# Editing a nanobody against a cobalamin biosynthesis protein

The target is a cobalamin biosynthesis protein from Nostocales, or possibly one domain of it: MVIKKLWVGIGCQKGISQQLINLVIKKVFQENQLIYHEIAGIATIDKKASEIGLLEFCNLEKLPLKTFSAELLNNVFVPNPNNTITKLVGTSSVAEASAILAASEITSKEIMLLVPKQIFRLPEAPATITVAVAKSENLIF

The starting binder is a nanobody: QVQLVESGGGLVQPGRSLRLSCAASGYSIRYLPMAWYRQAPGKQRELVASINPYGNANYADSVKGRFTISRDNGKNTVYLQMNSLKPEDTAVYYCNVGNTSYWGQGTQVTVSS

Structure prediction before any mutation:
């Protein structure tokens, strides 16, 4: 049984391709020894609800897309990786904040930010993608 | 969508206590700042107390030492303990996700003889 416990938060520029999103997520998972099949869904800011490349990616991968308002995301406090707590005032990243909120939607328990914001820029394209990964305590017995 | 429901208001005599509750649903408040505001008739809504996800609280000068904000993340609830109530504390009290447009409906607190 595969437990779906990882929420991938994404910030991206308009017009990002499905192929680039796929490449970046796989790179992040490989570099952080994360299991791709444990992805529960994708999270982002509400203005990206109509971003074609992101929608195409989610459809191909059969992943839900969760979106959140800018004002909510701007006020999320982000825990340190490895469950070390430091005070953070305001959020600096759609990727981190949206991953945390999405993971918290299904549990009242503490959320881990496994991968803090990673910024990717392809040499051939002016596009950037930011990615973060949060883990929910969504245990099944 | 975050939804906030306040309760615990009422009519009390000066010097008595009340405890307000704000039950949140939709998303966990664990990683969100929370606040209580109040609005008396004919006045602007004012901040009463705020609490961040680490438990650090701030208070308006007029309530400092008498009111205590707290959060119970397991119950997804924020509280305002109001001690030594005064007639000037009479207002509608609103729960808020800090610095956002997400508000509860409010609960009336009336302090009079």
């Amino acid at each position: 049984m595969v437990i779906k416990k990882l929420w991938v938060g994404i910030g991206c520029q308009k017009g990002i391709s499905q192929q680039l999103i796929n490449l970046v997520i796989k790179k992040v998972f490989q570099e952080n020894q994360l299991i791709y099949h444990e992805i529960a869904g994708i999270a982002t800011i509400d203005k990206k609800a109509s971003e074609i490349g992101l929608l195409e990616f989610c459809n191909l991968e059969k992943l839900p897309l969760k979106t959140f308002s800018a004002e909510l995301l701007n006020n999320v406090f982000v825990p340190n990786p490895n469950n070390t707590i430091t005070k953070l005032v305001g959020t600096s990243s759609v990727a981190e904040a949206s991953a945390i909120l999405a993971a918290s939607e299904i549990t009242s328990k503490e959320i881990m930010l496994l991968v803090p914001k990673q910024i990717f820029r392809l040499p051939e394209a002016p596009a950037t993608i930011t990615v973060a990964v949060a883990k929910s305590e969504n245990l099944i017995f | 969508q975050v939804q906030l429901v306040e309760s615990g208001g009422g009519l009390v005599q000066p010097g008595r206590s009340l405890r307000l509750s704000c039950a949140a649903s939709g998303y966990s408040i664990r990683y969100l700042p929370m606040a209580w505001y109040r609005q008396a008739p004919g006045k602007q809504r004012e901040l009463v107390a705020s609490i961040n996800p680490y438990g650090n609280a701030n208070y308006a000068d007029s309530v400092k030492g008498r009111f205590t904000i707290s959060r119970d993340n397991g119950k997804n609830t924020v509280y305002l303990q109001m001690n030594s109530l005064k007639p000037e504390d009479t207002a509608v009290y609103y729960c808020n996700v800090g610095n956002t447009s997400y508000w509860g409906q409010g609960t009336q607190v009336t302090v009079s003889s």

The site includes the target's helical residues E71, L72, N75, I100, L101, S104 and E105, strand residues F68 and F77, and the loop from I106 to I111. All three of the nanobody's binding loops, CDR1, CDR2 and CDR3, reach it. Numbering runs sequentially along each chain, without an antibody scheme.

All structures and binding effects here are computed, not measured. Each round makes one edit to the best design so far, the incumbent, and is judged against it.

## Round 1: Y to S at position 102

The binder's Y102, in CDR3, hydrogen-bonds to the target's S69 and rests against E71 and L72. How does serine there affect binding?

Result: Unfavourable. Predicted binding suffers.

S102 makes no lasting contact with the target. Serine keeps a hydroxyl, but probably cannot reach S69 or cover L72 as the ring does.

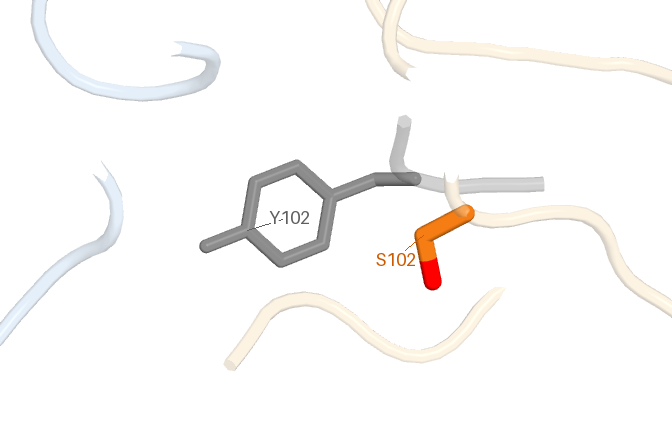
Y to S at position 102, with the old binder overlaid on the new pose, old side chain gray and new orange; target residues, blue in these close-ups, are too distant to appear. These views use one predicted model apiece and draw its polar contacts as dashes; the description keeps to bonds found in a majority of the models.

## Round 2: G to D at position 98

The binder's G98, in CDR3, only grazes the target's N75. Does aspartate hurt or help?

Result: It helps predicted binding, and this design becomes the incumbent.

D98 also just grazes N75, so contacts do not explain the gain. Replacing flexible glycine may steady the loop.

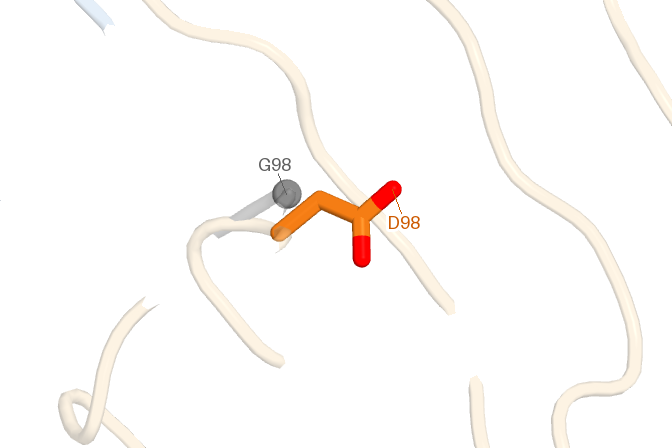
G to D at position 98, with no target residue near enough to draw.

## Round 3: S to P at position 101

The binder's S101, in CDR3, hydrogen-bonds to the target's E71 through both backbone and side chain. What is proline's effect?

Result: Negative, and strongly so, in the prediction.

P101 touches E71 without hydrogen-bonding, and the binder's Y102 loses contact with L72. Proline has neither a backbone NH nor a hydroxyl to offer the glutamate, which likely explains the cost.

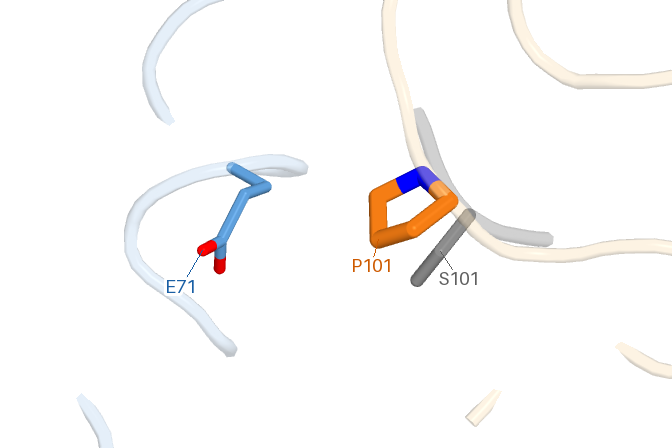
S to P at position 101, beside the target's E71.

## Round 4: Y to R at position 31

The binder's Y31, in CDR1, lies against the target's P79, I100 and I111 and hydrogen-bonds to the backbones of F77 and I111. What does arginine do to binding?

Result: Very unfavourable. Modelled binding suffers badly.

The variant cannot be placed on the target with confidence, so its contacts are unknown. A charged, flexible side chain is presumably a poor substitute for a ring among these nonpolar residues.

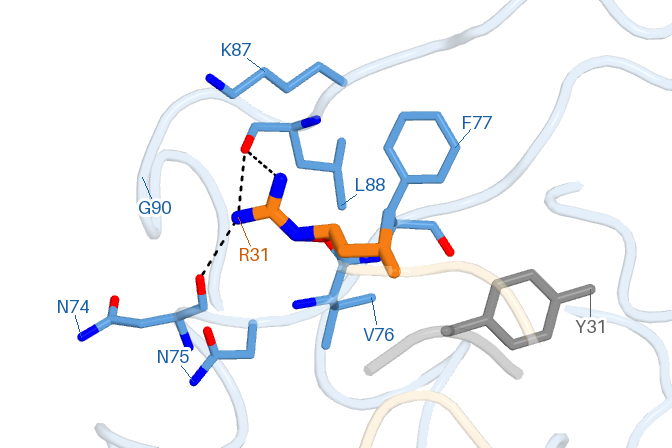
Y to R at position 31, with target residues including N75, V76, F77 and L88.

## Round 5: G to S at position 26

The binder's G26, in CDR1, sits at the fringe of the target's E105. Is serine a help or a hindrance?

Result: A help, by prediction. The new incumbent carries S26 and D98.

S26 merely brushes S104 and E105. Elsewhere, the binder's Q1 gains a hydrogen bond to the backbone of T67, Y27 meets L101, and T100 meets N75. The benefit may be indirect, through how the loop settles.

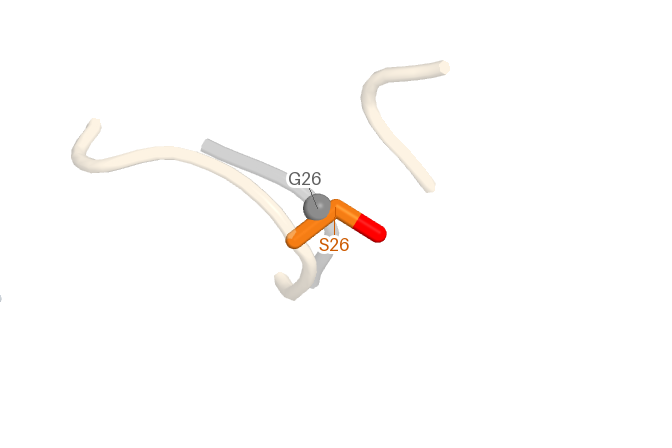
G to S at position 26, with no target residue in drawing range.

## Round 6: N to Y at position 99

The binder's N99, in CDR3, makes only glancing contact with the target's N75. What verdict describes tyrosine's effect?

Result: Negative, with a large predicted loss.

Y99 still hardly meets N75, but CDR1's contacts change. The binder's R30 gains a hold on K109, while Y27 loses L101 and E105, and S28 touches S104 without its former hydrogen bond. The bulky ring may disturb the neighbouring loops while adding little itself.

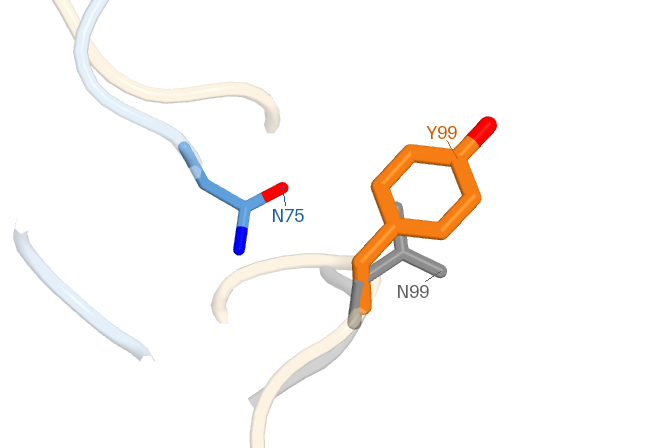
N to Y at position 99, near the target's N75.

## Round 7: Y to G at position 54

In the incumbent, Y54 of CDR2 leans on the target's F77 and I85 and hydrogen-bonds to the backbone of I85. How does binding respond to glycine?

Result: Unfavourably. Computed binding falls sharply.

G54 holds no stable contact, and the binder shifts on the target. Its Y27 loses L101 and E105, and S28 loses its hydrogen bond to S104. The tyrosine seems to help hold the whole pose in place.

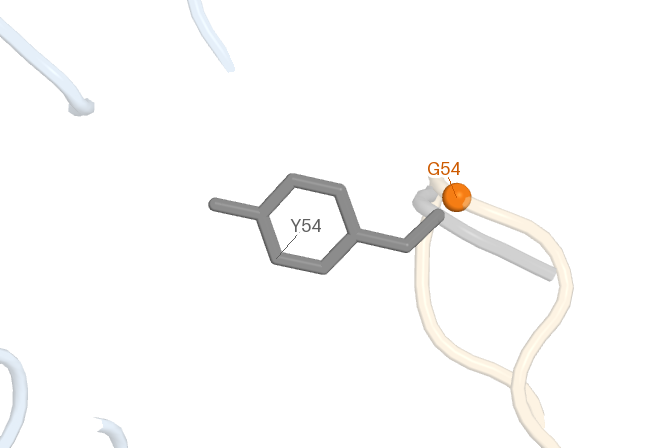
Y to G at position 54, with the old binder overlaid on the new pose and no target residue close enough to show.

## Round 8: P to V at position 53

The binder's P53, in CDR2, sits against the target's F77. Does valine hurt or help?

Result: It hurts predicted binding.

V53 still touches F77, so the contacts offer no explanation. Proline's rigid ring may set a loop shape that valine holds less well.

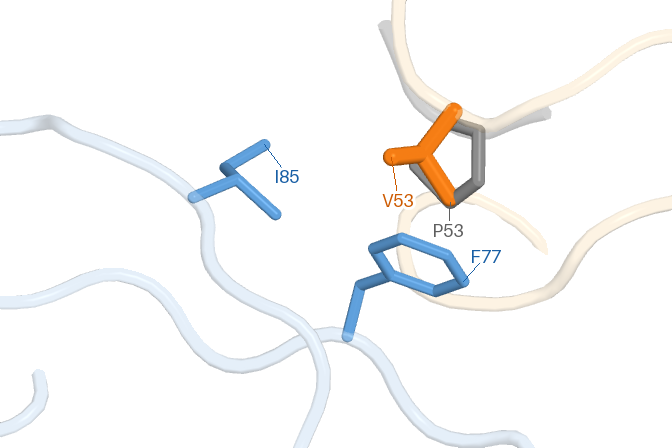
P to V at position 53, with the target's F77 and I85.

## Round 9: P to Y at position 53

Tyrosine now replaces the same proline against the target's F77. What is the effect?

Result: Negative, and the modelled drop is large.

Y53 reaches F77, but the binder's P33 no longer does. Its S28 and R30 also lose their hydrogen bonds to S104 and S108. Added bulk probably compounds the loss of proline's rigidity.

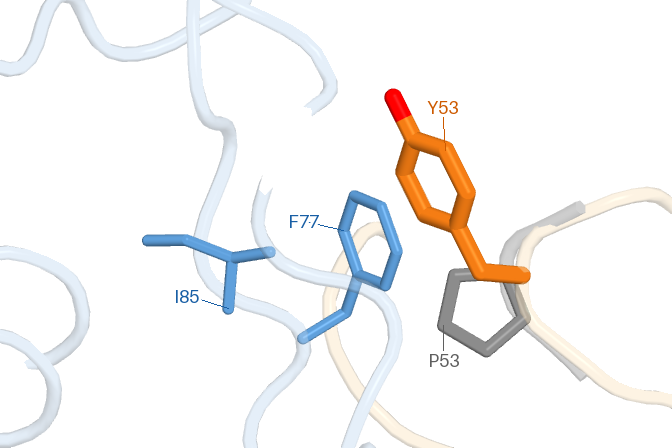
P to Y at position 53, alongside the target's F77 and I85.

## Round 10: S to D at position 101

The binder's S101 hydrogen-bonds to the target's E71 with its backbone and hydroxyl. How does aspartate change binding?

Result: Very unfavourably. Binding is expected to suffer greatly.

D101 keeps only the backbone bond. The binder's Q1 and S28 lose their hydrogen bonds to T67 and S104, and Y27 leaves E105. Like proline, aspartate lacks the hydroxyl, and its negative charge likely repels E71.

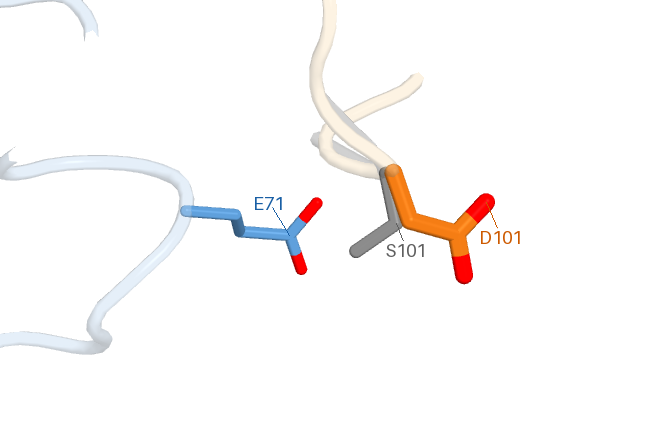
S to D at position 101, next to the target's E71.

## Round 11: Y to R at position 102

The binder's Y102 spans the target's S69, E71 and L72. Does arginine help or hurt?

Result: It hurts badly in the prediction.

R102 finds no persistent partner, even with the acidic E71 nearby. Other contacts reshuffle, with the binder's V97 meeting L72 and Y31 no longer resting on F77. Together with serine, this suggests that neither a hydroxyl nor length and charge can replace the ring.

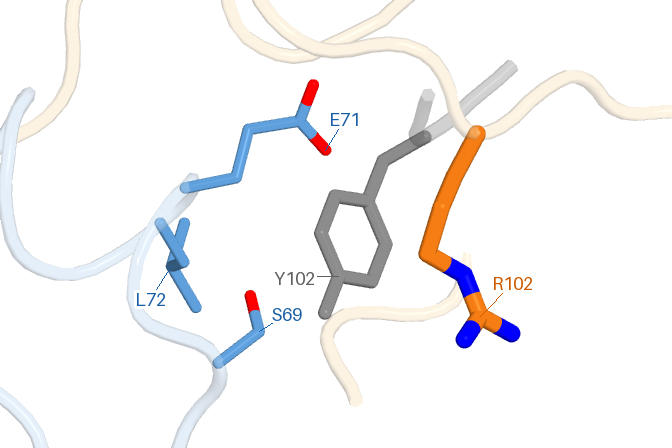
Y to R at position 102, with the target's S69, E71 and L72.

## Round 12: S to N at position 101

Asparagine, polar but uncharged, replaces the binder's S101, the hydrogen-bond partner of the target's E71. What is the verdict?

Result: Negative for predicted binding, though less so than proline or aspartate.

N101 retains the backbone bond but not the side-chain one, and the binder's Y102 loses contact with E71. Every replacement tried here gives up that side-chain bond, suggesting that serine's short hydroxyl fits especially well.

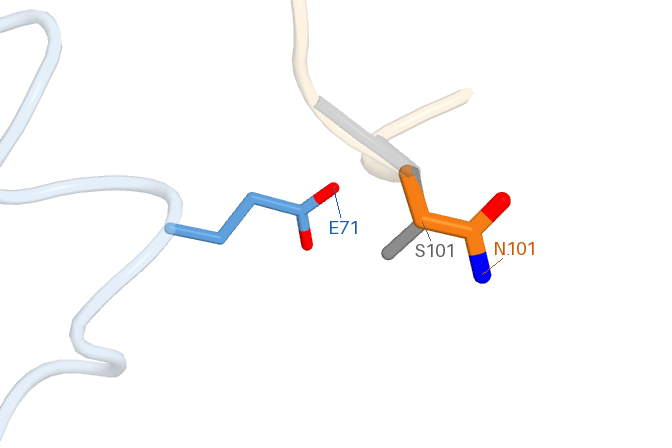
S to N at position 101, facing the target's E71.

## Round 13: Y to L at position 54

The binder's Y54 contacts the target's F77 and I85, hydrogen-bonding to the latter's backbone. How does binding fare with leucine?

Result: Unfavourably, with a steep predicted decline.

No reliable pose emerges, so new contacts cannot be assigned. With glycine also faring poorly, the position appears to need more than nonpolar bulk, perhaps the flat ring, its hydroxyl or both.

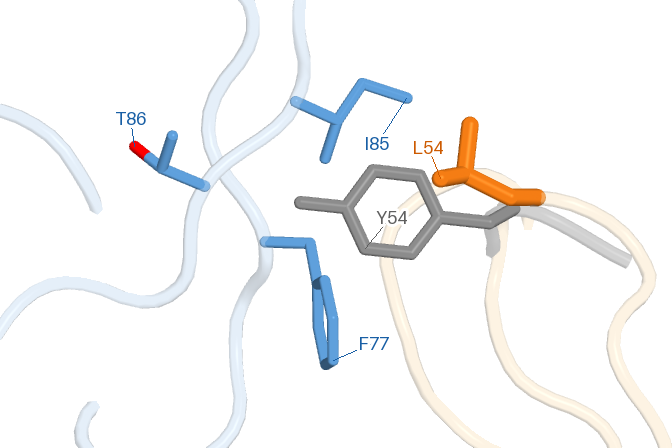
Y to L at position 54, with the variant overlaid on the earlier design's pose beside the target's F77, I85 and T86.

## Round 14: S to V at position 28

The binder's S28, in CDR1, uses its backbone to hydrogen-bond to the target's S104. Does valine hurt or help?

Result: It helps computed binding, and V28 joins S26 and D98 in the incumbent.

V28 gives up that bond and nestles against L101 and E105. The binder's Y27 trades F68 and L101 for I106, T107 and a backbone-to-backbone hydrogen bond with E105, while Y31 stops resting on F77. Valine's methyl groups likely suit the leucine, and the repositioned Y27 may contribute.

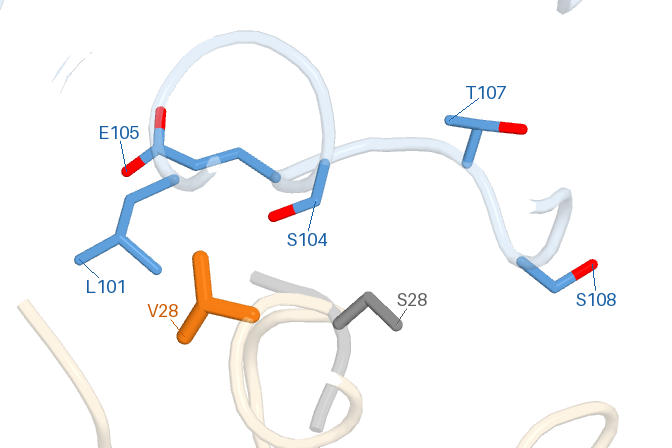
S to V at position 28, with the target's L101, S104, E105, T107 and S108.

## Round 15: N to G at position 99

The binder's N99 only skims the target's N75. What is glycine's effect?

Result: Neutral. Predicted binding is about the same, and the incumbent stays.

G99 skims N75 too. Asparagine's side chain apparently contributes little, so tyrosine's penalty probably came from what it added.

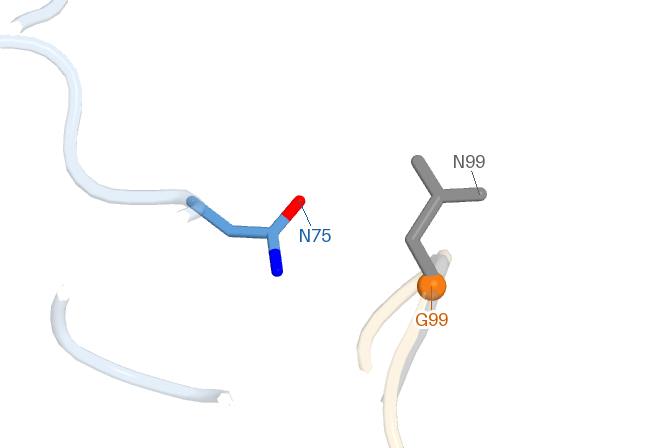
N to G at position 99, close to the target's N75.

## The final design

The best design carries G to S at position 26, S to V at position 28 and G to D at position 98: QVQLVESGGGLVQPGRSLRLSCAASSYVIRYLPMAWYRQAPGKQRELVASINPYGNANYADSVKGRFTISRDNGKNTVYLQMNSLKPEDTAVYYCNVDNTSYWGQGTQVTVSS

It is predicted to bind far better than the starting nanobody, with a confidently modelled interface.

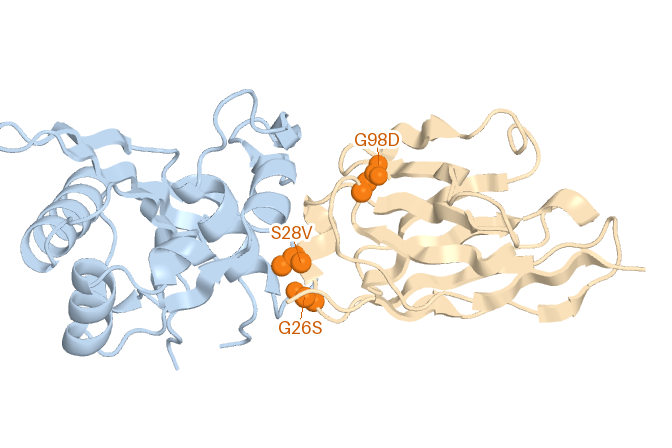
The whole final complex, with the target pale blue, the binder pale orange and the changed side chains as orange spheres.

## What this target wants

The predictions favour tyrosines at binder positions 31, 54 and 102. Y31 covers the target's nonpolar P79, I100 and I111, Y54 leans on F77, and Y102 spans S69, E71 and L72. They also favour serine at 101 to hydrogen-bond with E71, compact proline at 53 against F77, and a small nonpolar side chain, valine, at 28 against L101.

At the edges, serine at 26 and aspartate at 98 are preferred to glycine, although neither makes much contact. Position 99 accepts asparagine or glycine.

The predictions argue against bulky rings at 53 or 99, proline or negative charge at 101, and trading the interface tyrosines for the small, aliphatic or positively charged residues tried here.